A binder for this site on a SnoaL-like domain-containing protein from Roseivivax marinus has to satisfy several kinds of chemistry at once. Hydrocarbon side chains, which gain from being covered, lie among acids and arginines, which are costly to take out of water without a partner. The structures and outcomes described here are all computed, and none has been measured.

Target sequence: MTEQEKLVRDFIDIVLIRENRAAAEDYFATDAQIVGLEGVAHSSRFEFLRFLSMIQSQFAFVRFEIMQAICDGTWVSLMGQLVVIERGSTRTSDERFQSSVRIEDGRIVEAHFFTDFINFFESMGRLPPRTLDRCLTGERLRFS

Starting binder sequence: NEKAERLIELLKEVSYSRSYIENEEDVKKLVDILIEVLETIIEIIEEGGLNEDQIEALDYAIDYVGESAELALEKYKEIRS

Here is the predicted structure of the unmutated complex.
């Protein structure tokens, strides 16, 4: 395992699973750019941590498992499995996630995160069941 | 509720513990956490009144304990070989 891969694995464990957001700031360069979280098109490390605080107040990330890790130069690309439980309701989702992270001088300078938000919100009951299937068959869903 | 939150926190401990197994003490630590998960599951079942979402979460937790126990046994044998 490369040092870059270890850093990203440690970040996920400490910050996402254990919810140690105070430690998270040390993982980022001062001018780091975080991309791909829905509702925030890009963010500073401060904006990312505010978003994460909002999400973790509602949802617990209880498991991650990395299925593939690819390191090339300063980049680490991860494909993994993330299990999330909604606090209170105990609704549970099982998500594929993808992350690509650029690391320089032992700090994250750029990060990209992707997950299946439609499946996540369907699993959490925030979208109707079969939302993706209805869209794939050509239905235009409306909010009343 | 209190028991559901306790189960959630224990599942996080399972995730962390199973990611870093290097020696027999790490295996024992994982096994101890799995026992706590099982005890919490039993308490939740004995309390009763479970809705469909709660049953699904318990099913997940039970499967995860099984997976983690298999991993613990595999690592234990590997360390001793």
């Amino acid at each position: 395992m490369t040092e870059q891969e270890k850093l990203v694995r440690d970040f996920i464990d400490i910050v996402l699973i254990r919810e140690n957001r105070a430690a998270a700031e040390d993982y980022f360069a001062t001018d780091a750019q975080i991309v791909g979280l829905e509702g925030v098109a890009h963010s500073s490390r401060f904006e990312f941590l505010r978003f994460l605080s909002m999400i973790q107040s509602q949802f617990a990330f209880v498991r991650f498992e990395i299925m593939q890790a690819i390191c090339d130069g300063t980049w680490v690309s991860l494909m993994g499995q993330l299990v999330v439980i909604e606090r209170g309701s105990t609704r549970t989702s099982d998500e594929r996630f993808q992350s690509s992270v650029r690391i320089e001088d032992g700090r994250i300078v750029e990060a990209h995160f992707f997950t299946d938000f439609i499946n996540f919100f369907e699993s959490m009951g925030r979208l109707p069941p079969r939302t993706l299937d209805r869209c794939l068959t050509g239905e235009r869903l409306r909010f009343s | 509720n209190e028991k559901a939150e306790r189960l959630i926190e224990l599942l996080k401990e399972v995730s962390y513990s199973r990611s870093y197994i290097e020696n027999e003490e790490d295996v024992k630590k994982l096994v101890d956490i799995l026992i706590e998960v099982l005890e919490t599951i039993i308490e939740i079942i004995e309390e009763g009144g479970l809705n469909e979402d709660q049953i699904e979460a318990l099913d997940y937790a039970i499967d995860y304990v099984g997976e983690s126990a298999e991993l613990a046994l595999e690592k234990y044998k590997e360390i001793r070989s």

The binder is an 81-residue helical miniprotein that meets the target mainly through its first and third helices. Each trial is compared with the template, the best design up to that point.

The first trial, K12F, is strongly disfavored by the calculation. In the template, Lys12 of the binder's first helix lies against target Ile17 and Val62 and forms a salt bridge with target Glu19. Phenylalanine offers hydrocarbon but no charge, and the variant cannot be placed reliably. The lysine's combination of a flexible stem and a cationic tip probably matters, despite the like charge of target Arg87 nearby.

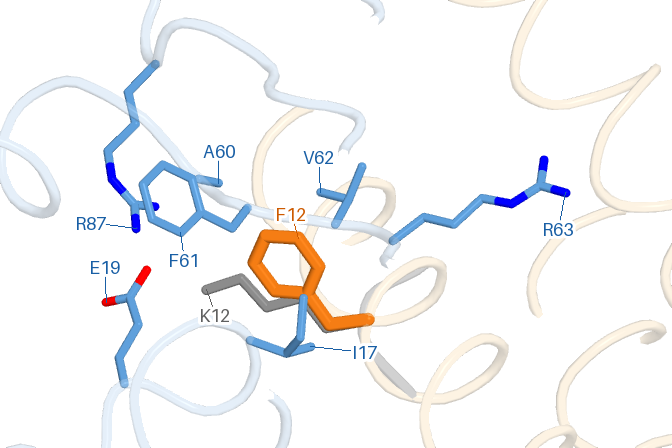
K12F overlaid on the template's pose near target Ile17, Glu19, Val62 and Arg87, with the old side chain gray, the new one orange and target residues blue. Dashes in these pictures mark polar contacts in a single prediction; the text goes by what most predictions agree on, which may be fewer bonds.

In trial 2, A57M is predicted to strengthen binding greatly. Ala57, in the binder's third helix, only grazes target Thr90 and Thr92, whereas methionine reaches Ile85 and rests on Thr90, apparently filling a vacant nonpolar space. Binder Glu9 also gains a salt bridge with target Arg87, and binder Gln54 a backbone hydrogen bond to target Thr90. This variant becomes the template.

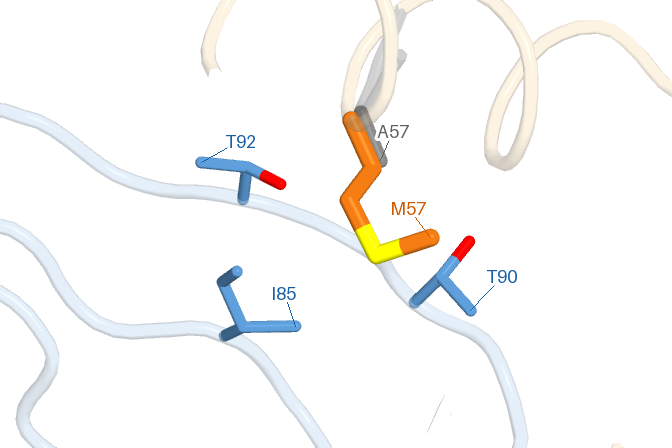
A57M with target Ile85, Thr90 and Thr92.

Trial 3 combines N23S, M57F and Y60F, and the prediction is essentially unchanged. Binder loop position 23 has no stable partner either way. Phe57 covers target Ile85 and Thr90 as methionine does, and Phe60 keeps the tyrosine's contacts with target Val62 and Val83. The nonpolar contacts are thus conserved, although binder Tyr20 loses its hydrogen bonds. The template stays.

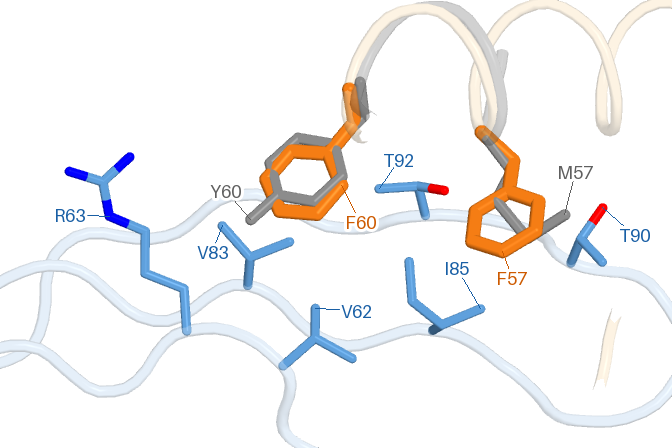
M57F and Y60F with target Val62, Val83, Ile85 and Thr90.

Q54D, in trial 4, comes out far behind in the prediction. Gln54 of the binder's third helix makes a backbone hydrogen bond to target Thr90, and with aspartate no dependable complex emerges. A backbone bond should survive a change of side chain, so the contacts do not explain this result.

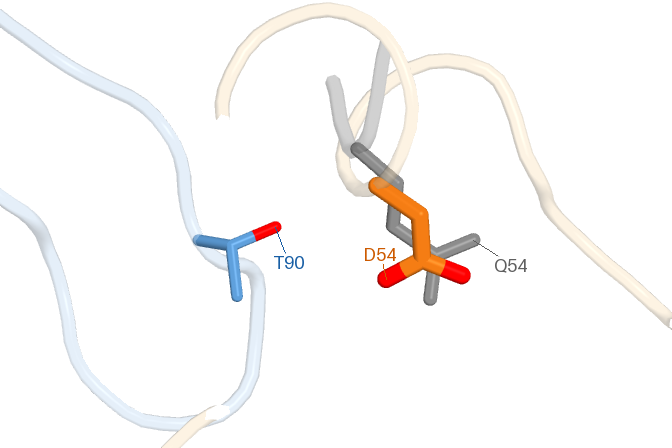
Q54D with target Thr90.

For E67Q, in trial 5, the calculation shows no real preference. Binder Glu67 forms a salt bridge with target Arg63 but lies close to the acidic Glu65. Glutamine still hydrogen-bonds to the arginine, so lost attraction and relieved repulsion may cancel. The template keeps Glu67.

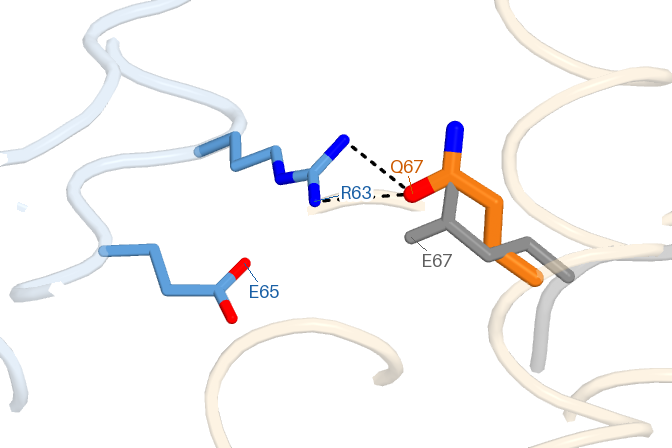
E67Q with target Arg63 and Glu65.

Trial 6 introduces Y16E, Y20N and Y60L, which together are predicted to weaken binding. Binder Glu16 gains a salt bridge with target Arg18 but gives up the tyrosine's contact with Asp13. Binder Asn20 loses the hydrogen bonds to target Asp10 and Asp13, and binder Leu60 touches target Val83 and Thr92 but no longer Val62. Any of these losses could outweigh the new ion pair.

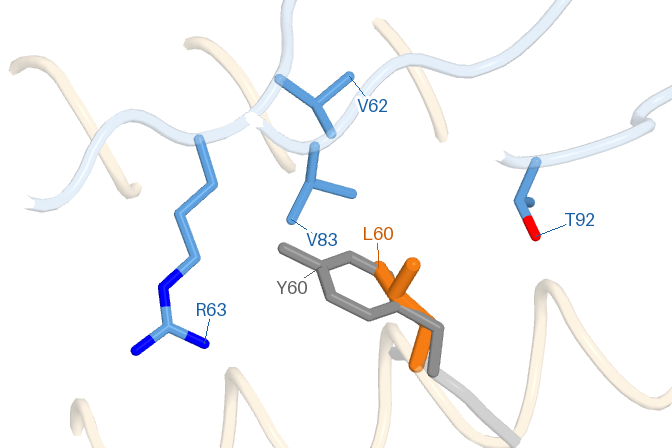
Y60L with target Val62, Arg63, Val83 and Thr92.

In trial 7, A4F, Q54D and Y60F are favored by the calculation. Phe4, early in the binder's first helix, leans on target Thr90, which alanine hardly reaches. Binder Asp54 keeps the backbone bond to that threonine and adds a further hydrogen bond, while binder Phe60 contacts target Arg63 as well as Val62 and Val83. Binder Ser15 also settles against target Ile17 and bonds to the backbone of Val62. No single mutation can take the credit, and the contrast with trial 4 suggests that the effect of Asp54 depends on its surroundings. All three enter the template.

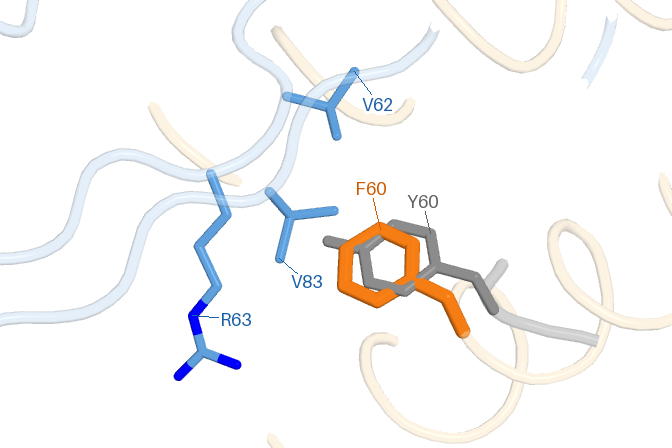
Y60F with target Val62, Arg63 and Val83.

With K12Y, S19D and E67R, trial 8 falls far behind in the prediction. No reliable pose is found, and each mutation has a plausible cost. Binder Tyr12 removes the charge paired with target Glu19, binder Asp19 puts an acid where serine bonds to target Asp13, and binder Arg67 turns a salt bridge with target Arg63 into a meeting of like charges.

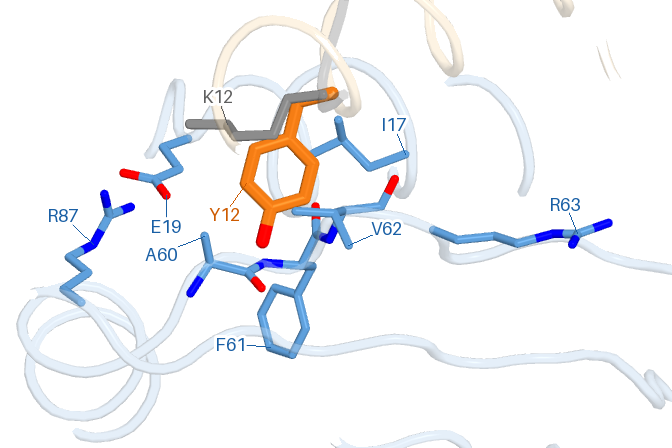
K12Y superposed on the template's pose, with target Ile17, Glu19, Val62 and Arg87.

Trial 9 makes S15G, Y16Q and Y64H, a set predicted to weaken binding sharply. The binder's placement becomes uncertain. The mutations remove the serine lying against target Ile17, the ring lying against target Asp13 and Arg18, and the tyrosine beside target Arg63. Glycine may also loosen the first helix, but these effects cannot be separated.

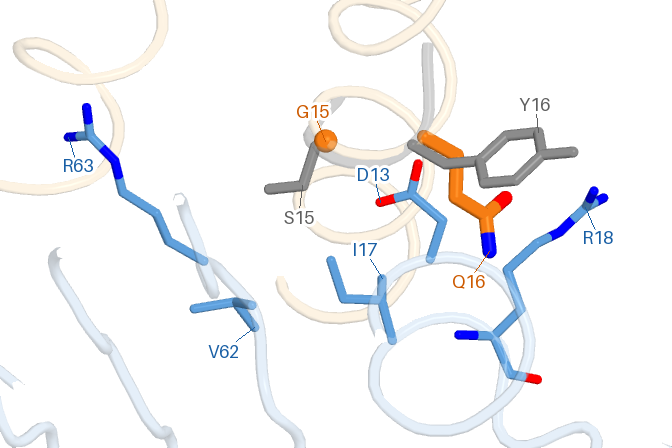
Y16Q and S15G laid over the template's pose, with target Asp13, Ile17, Arg18 and Val62.

The mutations of trial 10, D54E, E56Q and M57F, are heavily disfavored by the calculation. Binder Phe57 still covers target Ile85 and Thr90, and binder Gln56 merely brushes target Thr92. The longer Glu54, however, loses the hydrogen bonds that aspartate makes with target Thr90. That loss is the likeliest cause, though it is not tested alone.

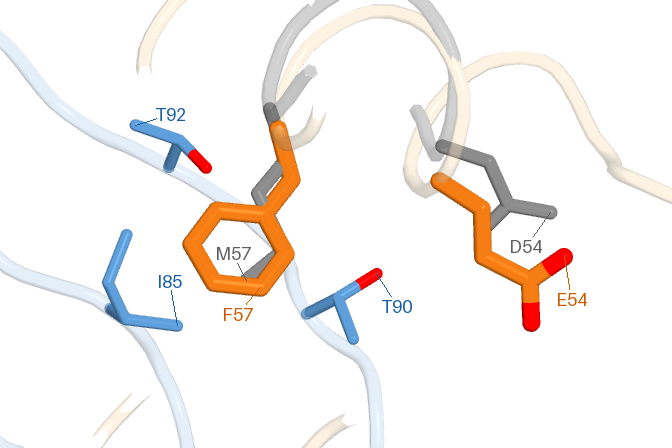
M57F and D54E with target Ile85, Thr90 and Thr92.

In trial 11, I8Y, K12Y and Y16D come out far behind in the prediction. This first-helix variant yields no trustworthy complex. It puts a bulky ring where Ile8 fits against target Ile85, removes the lysine paired with target Glu19, and brings an acid toward target Asp13. Any of these could disturb the fit.

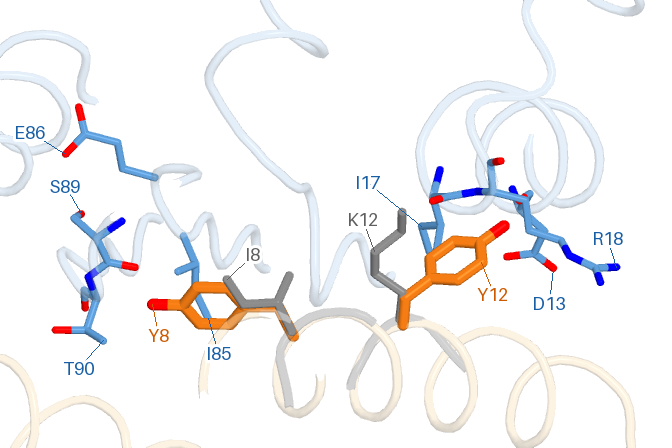
K12Y and I8Y overlaid on the template's pose, with target Ile17, Arg18, Ile85 and Thr90.

Y16K, alone in trial 12, is predicted to weaken binding greatly. The lysine touches target Arg18 and makes a backbone hydrogen bond with it, but loses the tyrosine's contact with Asp13. Binder Lys12 and Ser15 also come away from target Ile17, and Lys12 from Val62. The broad ring seems to seat this whole stretch of helix.

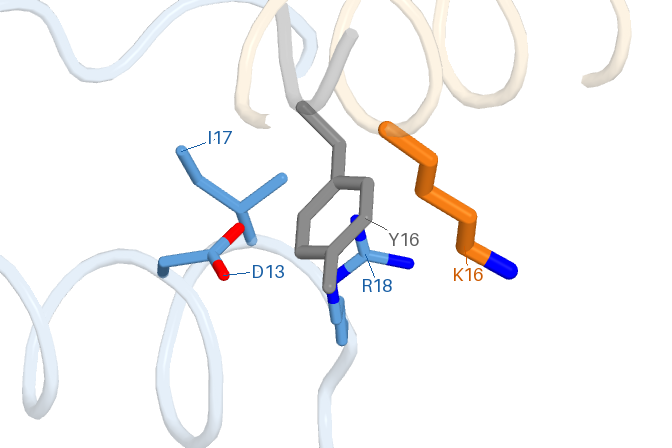
Y16K with target Asp13, Ile17 and Arg18.

Trial 13 brings together I8V, S15M and F60I, and the calculation strongly disfavors them. Binder Val8 still touches target Ile85. Binder Met15 spreads over target Ile17, Phe61, Val62 and Arg63, but the hydrogen bond to the Val62 backbone is gone and binder Lys12 loses its nonpolar contacts. Binder Ile60 leaves target Val62, Arg63 and Val83 for Thr92. Added bulk at position 15 may wedge the helix away, while position 60 loses its reach.

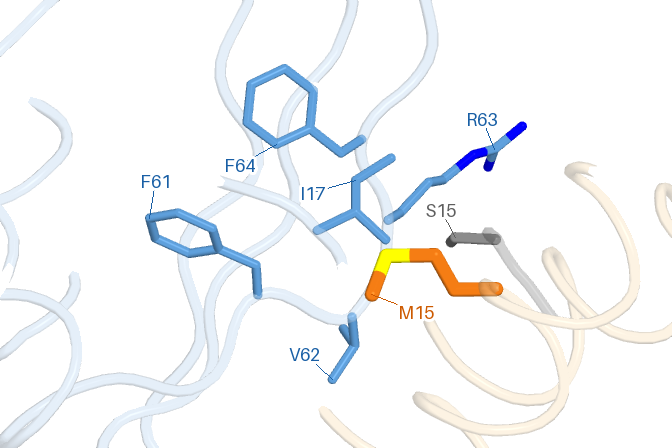
S15M with target Ile17, Phe61, Val62 and Arg63.

E9K, S19R and D53W, in trial 14, finish far behind in the prediction. Binder Arg19 forms salt bridges with target Asp10 and Asp13, but also presses against target Arg9. Binder Lys9 forfeits the salt bridge with target Arg87, and binder Trp53 lies against target Arg91 with no charge to offer it. The combination probably suits these arginines poorly.

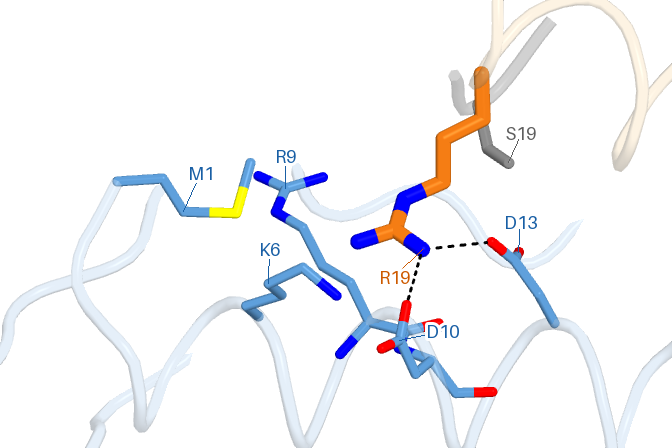
S19R with target Arg9, Asp10 and Asp13.

Trial 15 tests Y16D by itself, and it is predicted to weaken binding severely. No convincing pose remains. A short acid cannot span target Asp13 and Arg18 as the ring does, and may repel the former. Since lysine also fares badly here, the loss of the ring is a better explanation than either charge.

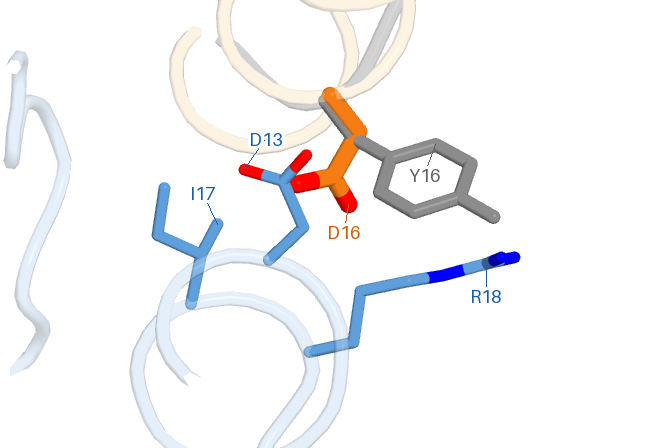
Y16D superposed on the template's pose, with target Asp13, Ile17 and Arg18.

In trial 16, N23S, I33T and E56Q leave the prediction about level. Binder positions 23, in a loop, and 33, in the second helix, have no lasting target contact before or after, and Gln56 only skims target Thr92. These positions appear peripheral, which also makes E56Q an unlikely cause of the result in trial 10. The template is retained.

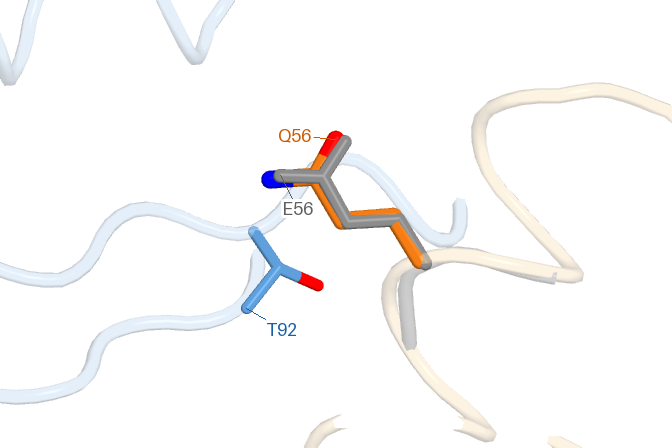
E56Q with target Thr92.

M57L, in trial 17, is disfavored by the calculation. Leucine contacts the same target residues as methionine, Ile85 and Thr90, but binder Ser15 loses its bond to the backbone of target Val62. The contacts at position 57 do not explain the difference. Phenylalanine is tolerated in trial 3, so leucine's particular shape may be at issue.

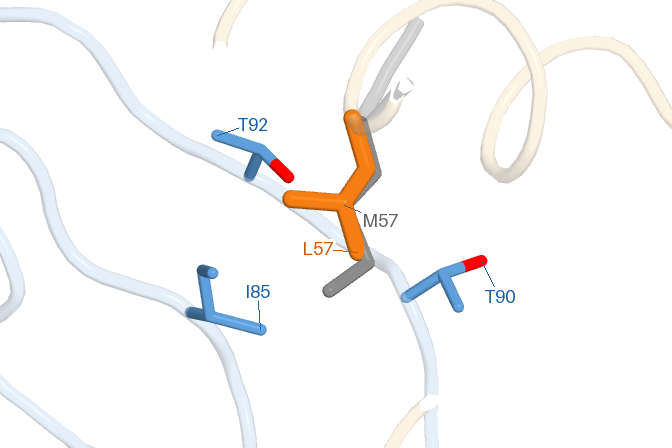
M57L with target Ile85, Thr90 and Thr92.

In trial 18, Y20R comes out ahead in the prediction. Tyr20, in the loop after the binder's first helix, has no persistent partner in the current template. Arginine lies against target Asp13 and forms salt bridges with both Asp10 and Asp13. Its long, cationic side chain appears well matched to acids on neighboring turns of the target helix. Arg20 joins the template.

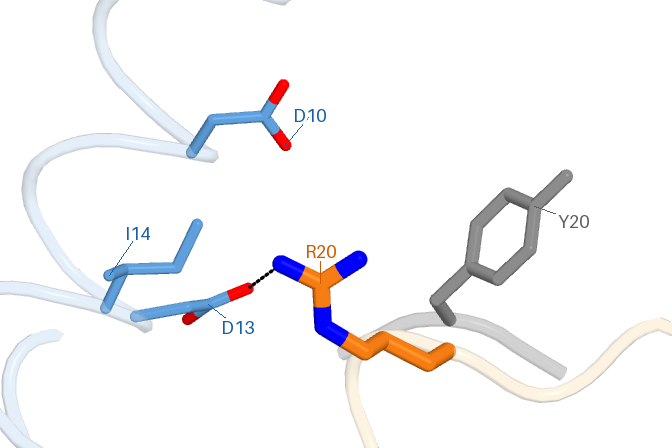
Y20R with target Asp10, Asp13 and Ile14.

Trial 19, D53E, makes no appreciable difference to the prediction. Either acid at this third-helix position of the binder forms a salt bridge with target Arg91, and the extra contact made by glutamate brings no evident gain. Asp53 stays.

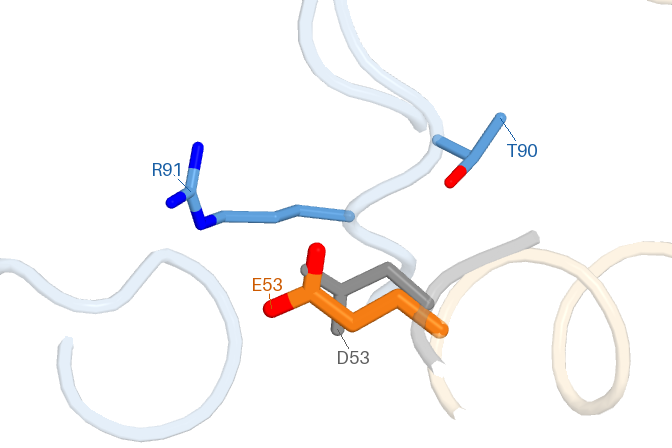
D53E with target Thr90 and Arg91.

The best design overall is the template from trial 18, carrying A4F, Y20R, Q54D, A57M and Y60F. It has a confidently modelled interface and comes out far ahead of the starting binder in the prediction.

Final binder sequence: NEKFERLIELLKEVSYSRSRIENEEDVKKLVDILIEVLETIIEIIEEGGLNEDDIEMLDFAIDYVGESAELALEKYKEIRS

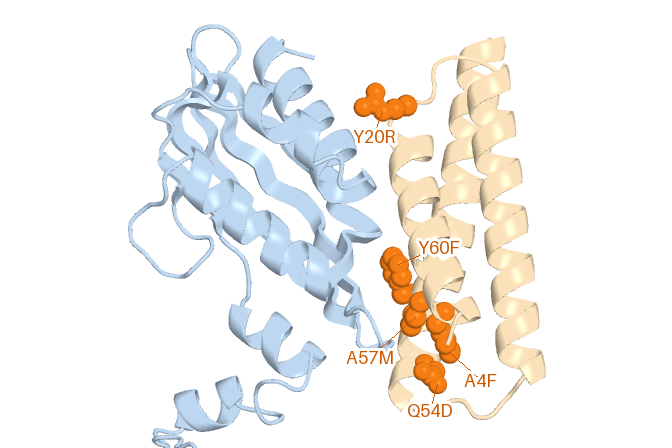
The final complex, with the target pale blue, the binder pale orange and the side chains that differ from the start as orange spheres.

The predictions favor a binder that covers the target's nonpolar strand residues and pairs with the charges around them. Binder position 57 does best with a long hydrophobic side chain, such as methionine, reaching target Ile85 and Thr90. An aromatic ring at 60 over target Val62 and Val83, with Ile8 and Leu11 nearby, continues that surface. Binder Phe4 and Asp54 engage target Thr90, though they are favored only together with Phe60. In the first helix, the clearest preferences are lysine at 12, for target Ile17, Val62 and Glu19, and tyrosine at 16, across target Asp13 and Arg18. Less directly, the results support a small serine at 15.

Around this center, the calculation favors arginine at binder position 20 for target Asp10 and Asp13. Acids at 9 and 53 face target Arg87 and Arg91, and either glutamate or glutamine at 67 serves target Arg63. The changes to avoid are an aromatic ring at 12, a charged residue in place of Tyr16, alanine or leucine in place of Met57 and, on the evidence of combined mutations, an aliphatic residue at 60, glutamate at 54 or a positive charge facing the target's arginines.